# Redesigning an antibody Fv against a bacterial YdhG-like domain-containing protein

Our target was a bacterial YdhG-like domain-containing protein: MADAKTKPTAASVDEYLASRATAQQLVDCHAIMAICARVTGHPPVMWGPSIVGFGSYSYRYDSGHSGTSCLTGLAVRGKELVVYLMVEDPAQMELLTRLGKHRRTAACLYLKRLADVDTAVLEQLIAASVADLQRRYPGATPA

Our starting Fv, numbered sequentially along each chain, was: VH: EVKLLESGGGLVKPGGSLKLSCTASGITFYKYTMSWVRQIPEKRLEWVASISYKGEKEYPDSVAGRFTISRDNVRNILYLQMSSLRSEDTALYYCARGLTLKYWGQGTLVTVSS VL: DIVMTQAAFSNPVTLGTSASISCRSTKSIEDFFGFYDVYWYLQKPGQSPQLLIYQNSEQASGVPNRFSSSGSGTDFTLRISRVEAEDVGVYYCAQGYNMVWTFGGGTKLEIK

Predicted starting complex, target first:
Amino acid sequence: MADAKTKPTAASVDEYLASRATAQQLVDCHAIMAICARVTGHPPVMWGPSIVGFGSYSYRYDSGHSGTSCLTGLAVRGKELVVYLMVEDPAQMELLTRLGKHRRTAACLYLKRLADVDTAVLEQLIAASVADLQRRYPGATPA
Amino acid sequence: EVKLLESGGGLVKPGGSLKLSCTASGITFYKYTMSWVRQIPEKRLEWVASISYKGEKEYPDSVAGRFTISRDNVRNILYLQMSSLRSEDTALYYCARGLTLKYWGQGTLVTVSS
Amino acid sequence: DIVMTQAAFSNPVTLGTSASISCRSTKSIEDFFGFYDVYWYLQKPGQSPQLLIYQNSEQASGVPNRFSSSGSGTDFTLRISRVEAEDVGVYYCAQGYNMVWTFGGGTKLEIK
Repeated sequence: MADAKTKPTAASVDEYLASRATAQQLVDCHAIMAICARVTGHPPVMWGPSIVGFGSYSYRYDSGHSGTSCLTGLAVRGKELVVYLMVEDPAQMELLTRLGKHRRTAACLYLKRLADVDTAVLEQLIAASVADLQRRYPGATPA
Repeated sequence: EVKLLESGGGLVKPGGSLKLSCTASGITFYKYTMSWVRQIPEKRLEWVASISYKGEKEYPDSVAGRFTISRDNVRNILYLQMSSLRSEDTALYYCARGLTLKYWGQGTLVTVSS
Repeated sequence: DIVMTQAAFSNPVTLGTSASISCRSTKSIEDFFGFYDVYWYLQKPGQSPQLLIYQNSEQASGVPNRFSSSGSGTDFTLRISRVEAEDVGVYYCAQGYNMVWTFGGGTKLEIK
């Protein structure tokens, strides 16, 4: 079976954040982590060397490829904070129009500062993404 | 300022044992991942052990079962207990700190020779 | 297992010019977010290794802007613009995952 490279580790989340985050980013990371913990019901765990993840789910495709991933997470990447969340339906797209300043890909949301976004909207986006994953993947950790 | 100082290296015969120490100063030692990395005389770097802040340990196959990493968070000392030593274990042994191996000591030389 | 491969020597460079040092991994080391946890270290003569770059793109604190890194997939490059005499030494690429480390063999940079 193919195995995902990014897996839970024993590394310290606090050590990671201290190594990567500015003082402002550290405050923002803790606020985002509080949201992720609240939405998922799980504490932060390091996934690989650079991802702070919350919860997990397992997947198996019809091809036989399988692996595990976190339900949501964040990372510090230079001047940006990255939040893992997926946006797939029109309601989520509408939330993005109200979020504030951001950049995104299919699975990642990029922020310079948490002050640039509406945190209530951010929480709704994270919650919608986590709920969708939990519906799609039996055996995902409960949020 | 972070300072790491290794000690305990020396000459030992094959099959013998040796315990290395690394004293850490200027930091909150107990919060950090610590590692041992060795350098053979031809300048090759080889990781040989890591210990997390919670005491979880990792080793490569080349030393698994022969080397044990441990830490004393009260005295701020990292240890490497080496046993069943072989000539290929001859190297300069560095203590390093962090998830990025940002801080390194000066190394302690271990020579395994008949 | 991941193996990191470097050529043992770079061409000697003239001070003030640019140098490039290559590193290749045996497998893609991209994480879930699309990042590469590739590290670069410099070991100057008689010294311990010094971290230059982490995550293939981020300069460690105190490292001059003239050191940069790029690459994707399995191919990574450290670039040194305006080489200075203090840049002489051996450059190692590395991959770290779950507190497990693999180093390249090192590339010696020489000044003409």

Every structure and outcome that follows was predicted by computer rather than measured.

## 1. Heavy-chain T33I/light-chain F32M

We begin with heavy-chain T33I/light-chain F32M, where the result was a large loss of predicted binding against our reference, the starting design. Heavy-chain T33 had hydrogen-bonded to target E15 through both backbone and side chain, while light-chain F32 lay against target T6, I51 and S69. The variant could not be placed reliably on the target. Isoleucine lacks threonine's hydroxyl, which may have mattered, but this pair alone could not assign blame. Neither substitution was kept.

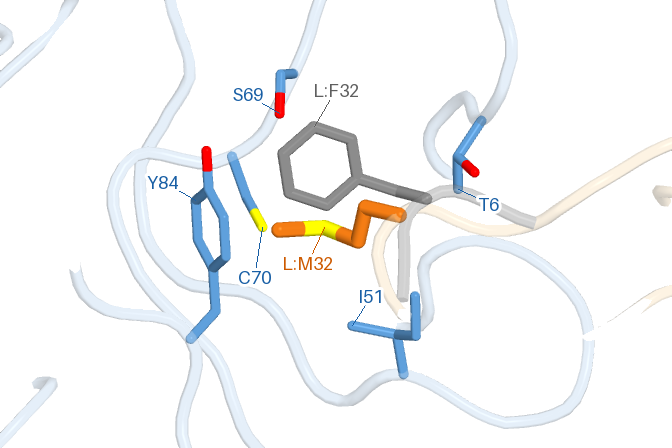
Light-chain F32M, with the old side chain gray, the new one orange, and target T6, I51, S69, C70 and Y84 blue. Dashes in these pictures mark polar contacts in a single prediction; some don't hold up in repeat predictions, and the text doesn't count them.

## 2. Light-chain F33M

With light-chain F33M made, the Fv was predicted to bind better. Phenylalanine had occupied a largely nonpolar patch formed by target I51, L74, A75, Y84 and C108. Methionine kept those contacts and added V82, perhaps because a flexible side chain followed the surface more closely than a rigid ring. This became the reference.

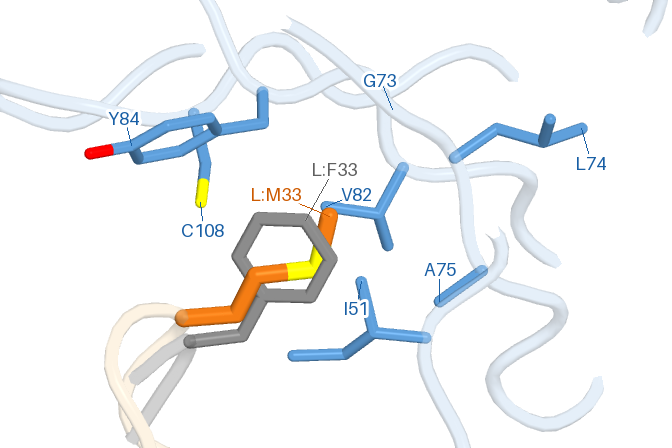
Light-chain F33M among target I51, L74, A75, V82, Y84 and C108.

## 3. Light-chain Y97H

Light-chain Y97H rendered the Fv a less potent binder in the prediction. Tyrosine had hydrogen-bonded to the target backbone at K5, T6 and K7 while resting against K5, T6, G48 and P49. Histidine held only K5, so the smaller ring apparently could not bridge the two target loops. Tyrosine stayed.

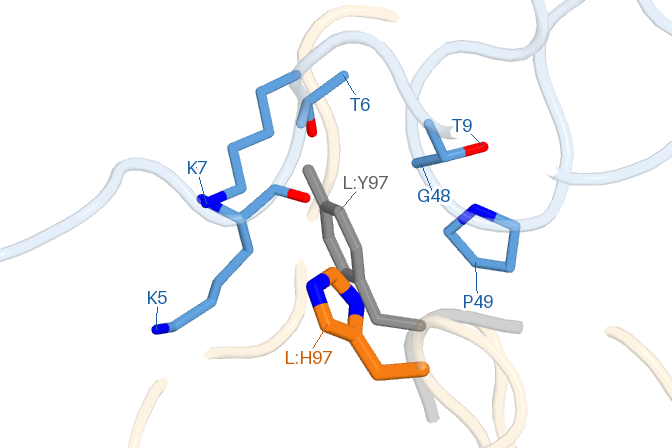
Light-chain Y97H with target K5, T6, K7, G48 and P49.

## 4. Heavy-chain G98K

Carrying heavy-chain G98K, the Fv was expected to be a weaker binder than the reference. This CDR-H3 glycine had only grazed target E15. You might imagine a salt bridge from lysine, but it found no lasting partner, and heavy-chain E56 lost contact with target A10. Perhaps the added bulk disturbed the loop. Glycine was retained.

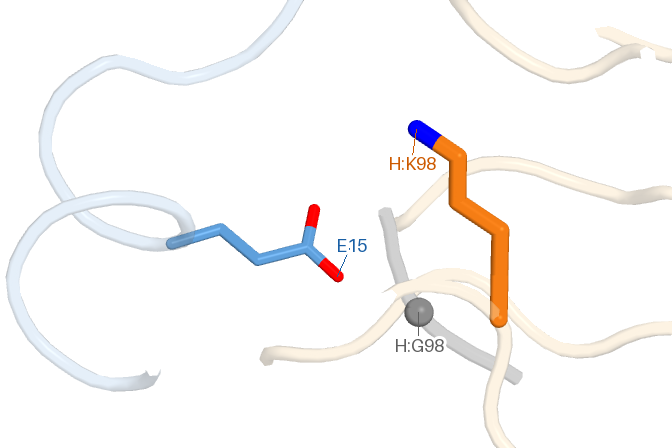
Heavy-chain G98K with target E15.

## 5. Heavy-chain T100F

When heavy-chain T100F was introduced, predicted binding improved. Threonine had scarcely reached target R20, whereas phenylalanine lay against the target's helical Y16, S19 and R20, and against P49. The ring plausibly filled unused space. Meanwhile, light-chain Q55 gained a hydrogen bond to target R20, and light-chain E58 gained a salt bridge to that arginine and a hydrogen bond to the target G78 backbone. This variant became the reference.

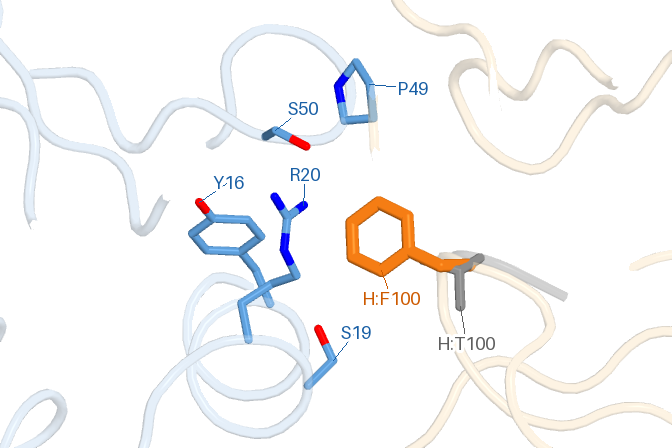
Heavy-chain T100F with target Y16, S19, R20, P49 and S50.

## 6. Light-chain E30D

The light-chain E30D substitution sharply reduced predicted affinity and was dropped. Notice how small the chemical change was: the same charge, one methylene shorter. Glutamate had brushed target A4 and T6, and aspartate brushed K5. Those faint contacts did not explain so large a loss.

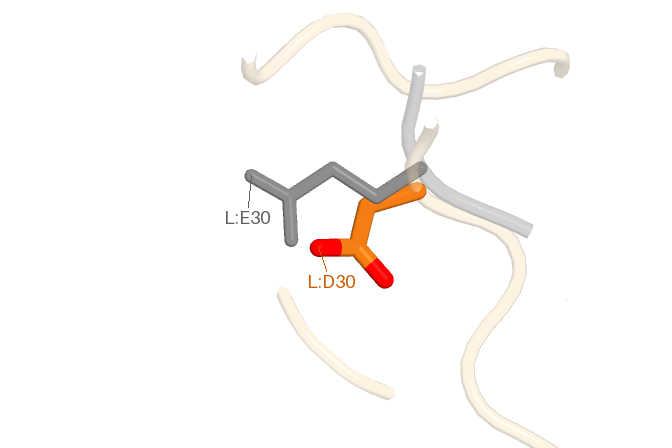
Light-chain E30D, with no target residue close enough to draw.

## 7. Light-chain E30I/M33Q

Next came light-chain E30I/M33Q, and the computed result was a large loss of binding. Isoleucine touched target D3 and made backbone hydrogen bonds with A4 and T6, which glutamate had only skimmed. Glutamine hydrogen-bonded to target R77, Y84 and Y110, but gave up methionine's contacts with I51, L74 and A75. New hydrogen bonds may have been poor payment for nonpolar packing, although either substitution could have caused the loss. The reference stood.

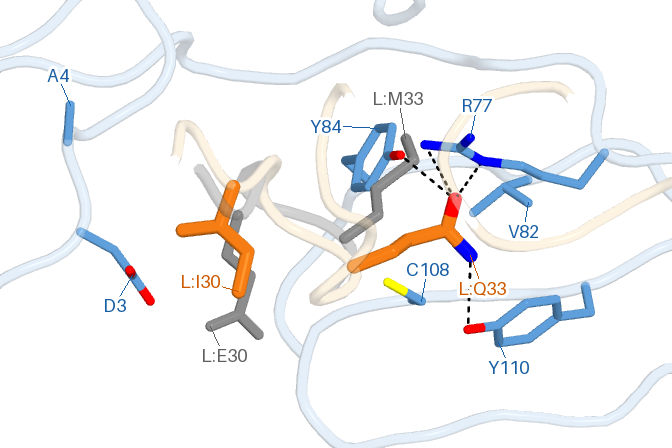
Light-chain E30I/M33Q with target D3, A4, R77, V82, Y84, C108 and Y110.

## 8. Light-chain F32M

With light-chain F32M made alone, the Fv was predicted to bind about equally well. Methionine kept the ring's contacts with target W47, I51 and Y84 but lost T6, S69 and C70, while light-chain D31 picked up target T6. Think back to our first variant: heavy-chain T33I now looked the likelier cause of that loss, though the reference had since changed. Phenylalanine stayed.

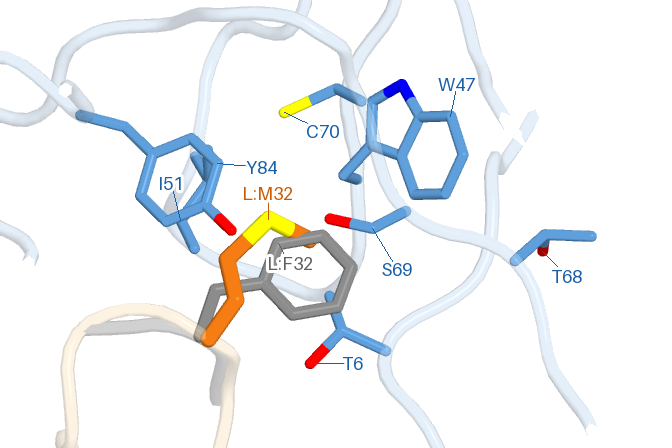
Light-chain F32M with target T6, W47, I51, S69, C70 and Y84.

## 9. Light-chain M33I

Light-chain M33I made the Fv a less potent binder in the model. Of methionine's target partners, isoleucine reached only I51 and C108. Among other shifts, light-chain E58 moved its salt bridge from target R20 to R77 and lost its hydrogen bond to G78. Nonpolar character alone seemed insufficient, since the shorter, branched side chain probably lacked the reach. Methionine remained.

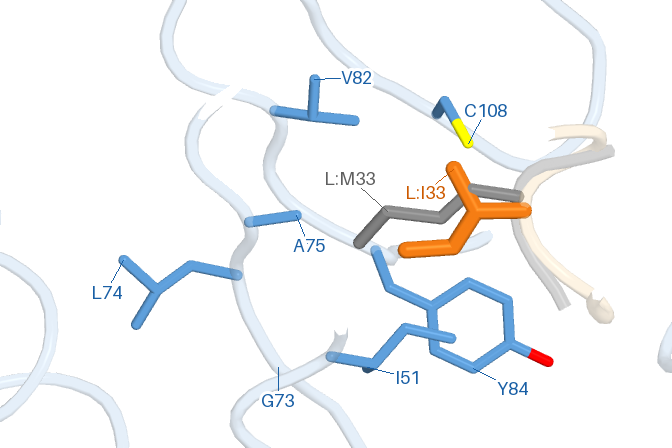
Light-chain M33I among target I51, L74, A75, V82, Y84 and C108.

## 10. Heavy-chain L99V/light-chain E58K

Carrying heavy-chain L99V/light-chain E58K, the Fv was predicted to be a much weaker binder. Leucine had rested on target E15 and Y16, with a backbone hydrogen bond to E15, and glutamate had paired with target R20. No trustworthy complex emerged for the variant. Valine may have lost packing, or lysine may have been repelled by target R20 and R77, but the two could not be separated. Both were discarded.

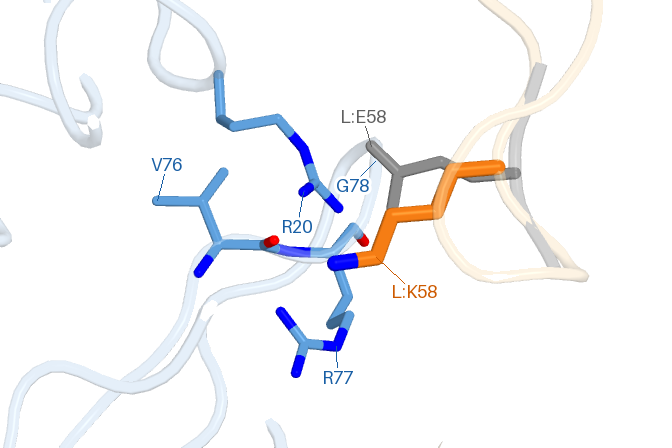
Light-chain E58K, laid onto the earlier design's pose, with target R20, V76, R77 and G78.

## 11. Light-chain E58D/G96N

When light-chain E58D/G96N entered the reference, modelled binding improved greatly. Aspartate kept the salt bridge to target R20 while releasing R77 and G78. Asparagine settled against target P49, which glycine had hardly reached. Hydrogen bonds also shifted: light-chain D37 gained target S50, light-chain Q55 exchanged target S50 for R77, and light-chain Y97 exchanged the backbone of target K7 for that of A4. The interface may have seated better overall, but neither substitution could take sole credit. Both passed into the new reference.

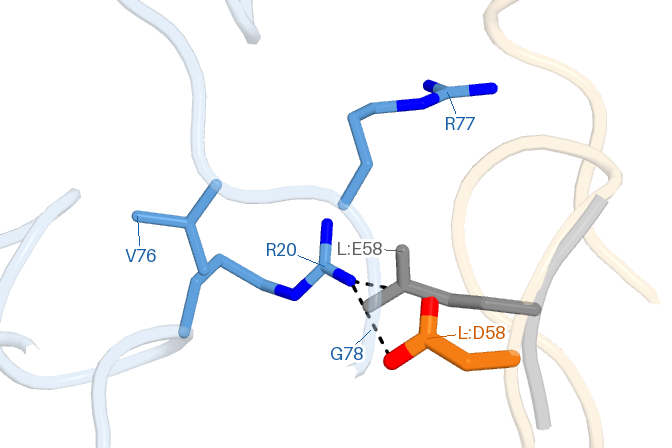
Light-chain E58D with target R20, V76, R77 and G78.

## 12. Light-chain Y54V

The light-chain Y54V substitution was roughly neutral for predicted affinity. At this framework position, valine leaned on target R20 as tyrosine had. New hydrogen bonds, from light-chain Q55 to the target P49 backbone and from light-chain S57 to target R20, brought no clear net benefit. The ring seemed dispensable, but the reference kept it.

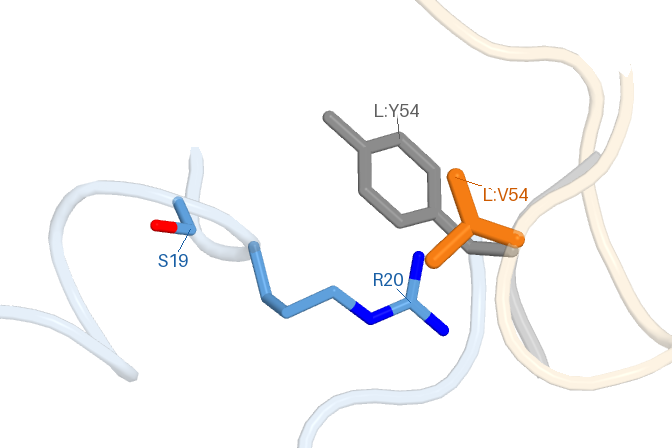
Light-chain Y54V with target S19 and R20.

## 13. Light-chain E30D/Y54H

For light-chain E30D/Y54H, the predicted result was a loss of binding relative to the reference. Histidine preserved tyrosine's contact with target R20, and aspartate traded a glancing contact with target A4 for one with T6. Again the contacts offered little explanation. E30D was a suspect, having hurt on its own, but histidine's share remained unknown. Neither was kept.

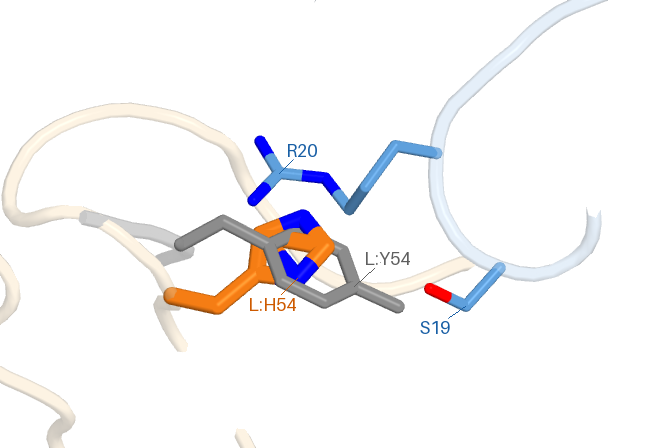
Light-chain Y54H with target S19 and R20.

## 14. Light-chain S28A/D37G

With light-chain S28A/D37G made, the Fv was expected to bind worse. Serine had touched target D3 and shared a backbone hydrogen bond with A4, whereas alanine merely grazed A4. Glycine lost aspartate's packing against target P49 and its hydrogen bond to S50. Light-chain Q55 also switched from target R77 back to S50. Either substitution could have been responsible, and the reference was unchanged.

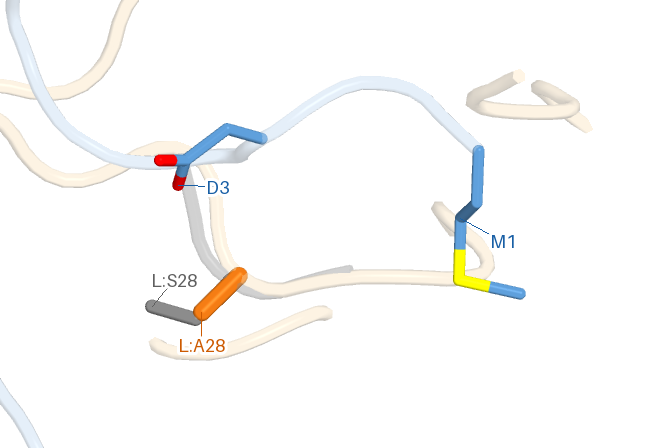
Light-chain S28A with target M1 and D3.

## The final design and what the target wanted

The best design carried heavy-chain T100F and light-chain F33M/E58D/G96N. Its interface was confidently modelled, and its predicted binding was far better than at the start.

Its sequence was: VH: EVKLLESGGGLVKPGGSLKLSCTASGITFYKYTMSWVRQIPEKRLEWVASISYKGEKEYPDSVAGRFTISRDNVRNILYLQMSSLRSEDTALYYCARGLFLKYWGQGTLVTVSS VL: DIVMTQAAFSNPVTLGTSASISCRSTKSIEDFMGFYDVYWYLQKPGQSPQLLIYQNSDQASGVPNRFSSSGSGTDFTLRISRVEAEDVGVYYCAQNYNMVWTFGGGTKLEIK

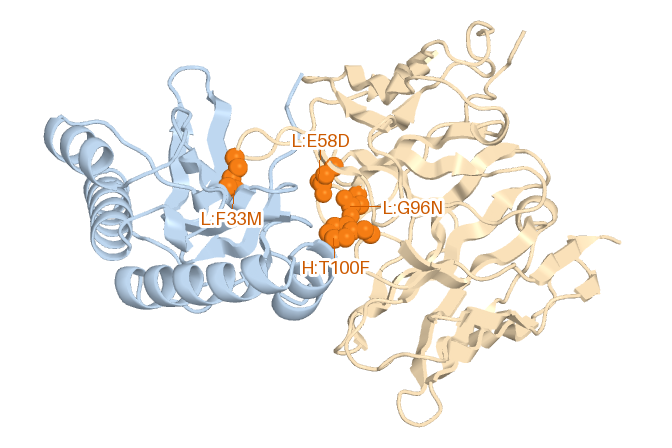
The final complex, with the target pale blue, the binder pale orange, and side chains that differ from the start as orange spheres.

So what did the predictions favor? Along the target helix, they favored an aromatic ring at heavy-chain 100 against target Y16, S19 and R20, with heavy-chain T33 and L99 hydrogen-bonding to target E15. On the target's nonpolar patch around I51, V82 and Y84, they favored long, flexible methionine at light-chain 33, while light-chain 32 accepted phenylalanine or methionine.

Along the target's N-terminal backbone, they preferred tyrosine to histidine at light-chain 97. They also favored, as a pair, light-chain D58 facing target R20 and light-chain N96 against target P49. Light-chain 54 tolerated tyrosine or valine.

They argued against lysine at heavy-chain 98, isoleucine at light-chain 33 and shortening light-chain E30. Less directly, through paired substitutions, they warned against losing the heavy-chain T33 hydroxyl, making light-chain 33 polar, trimming light-chain S28 and D37, and placing a positive charge beside the target's arginines.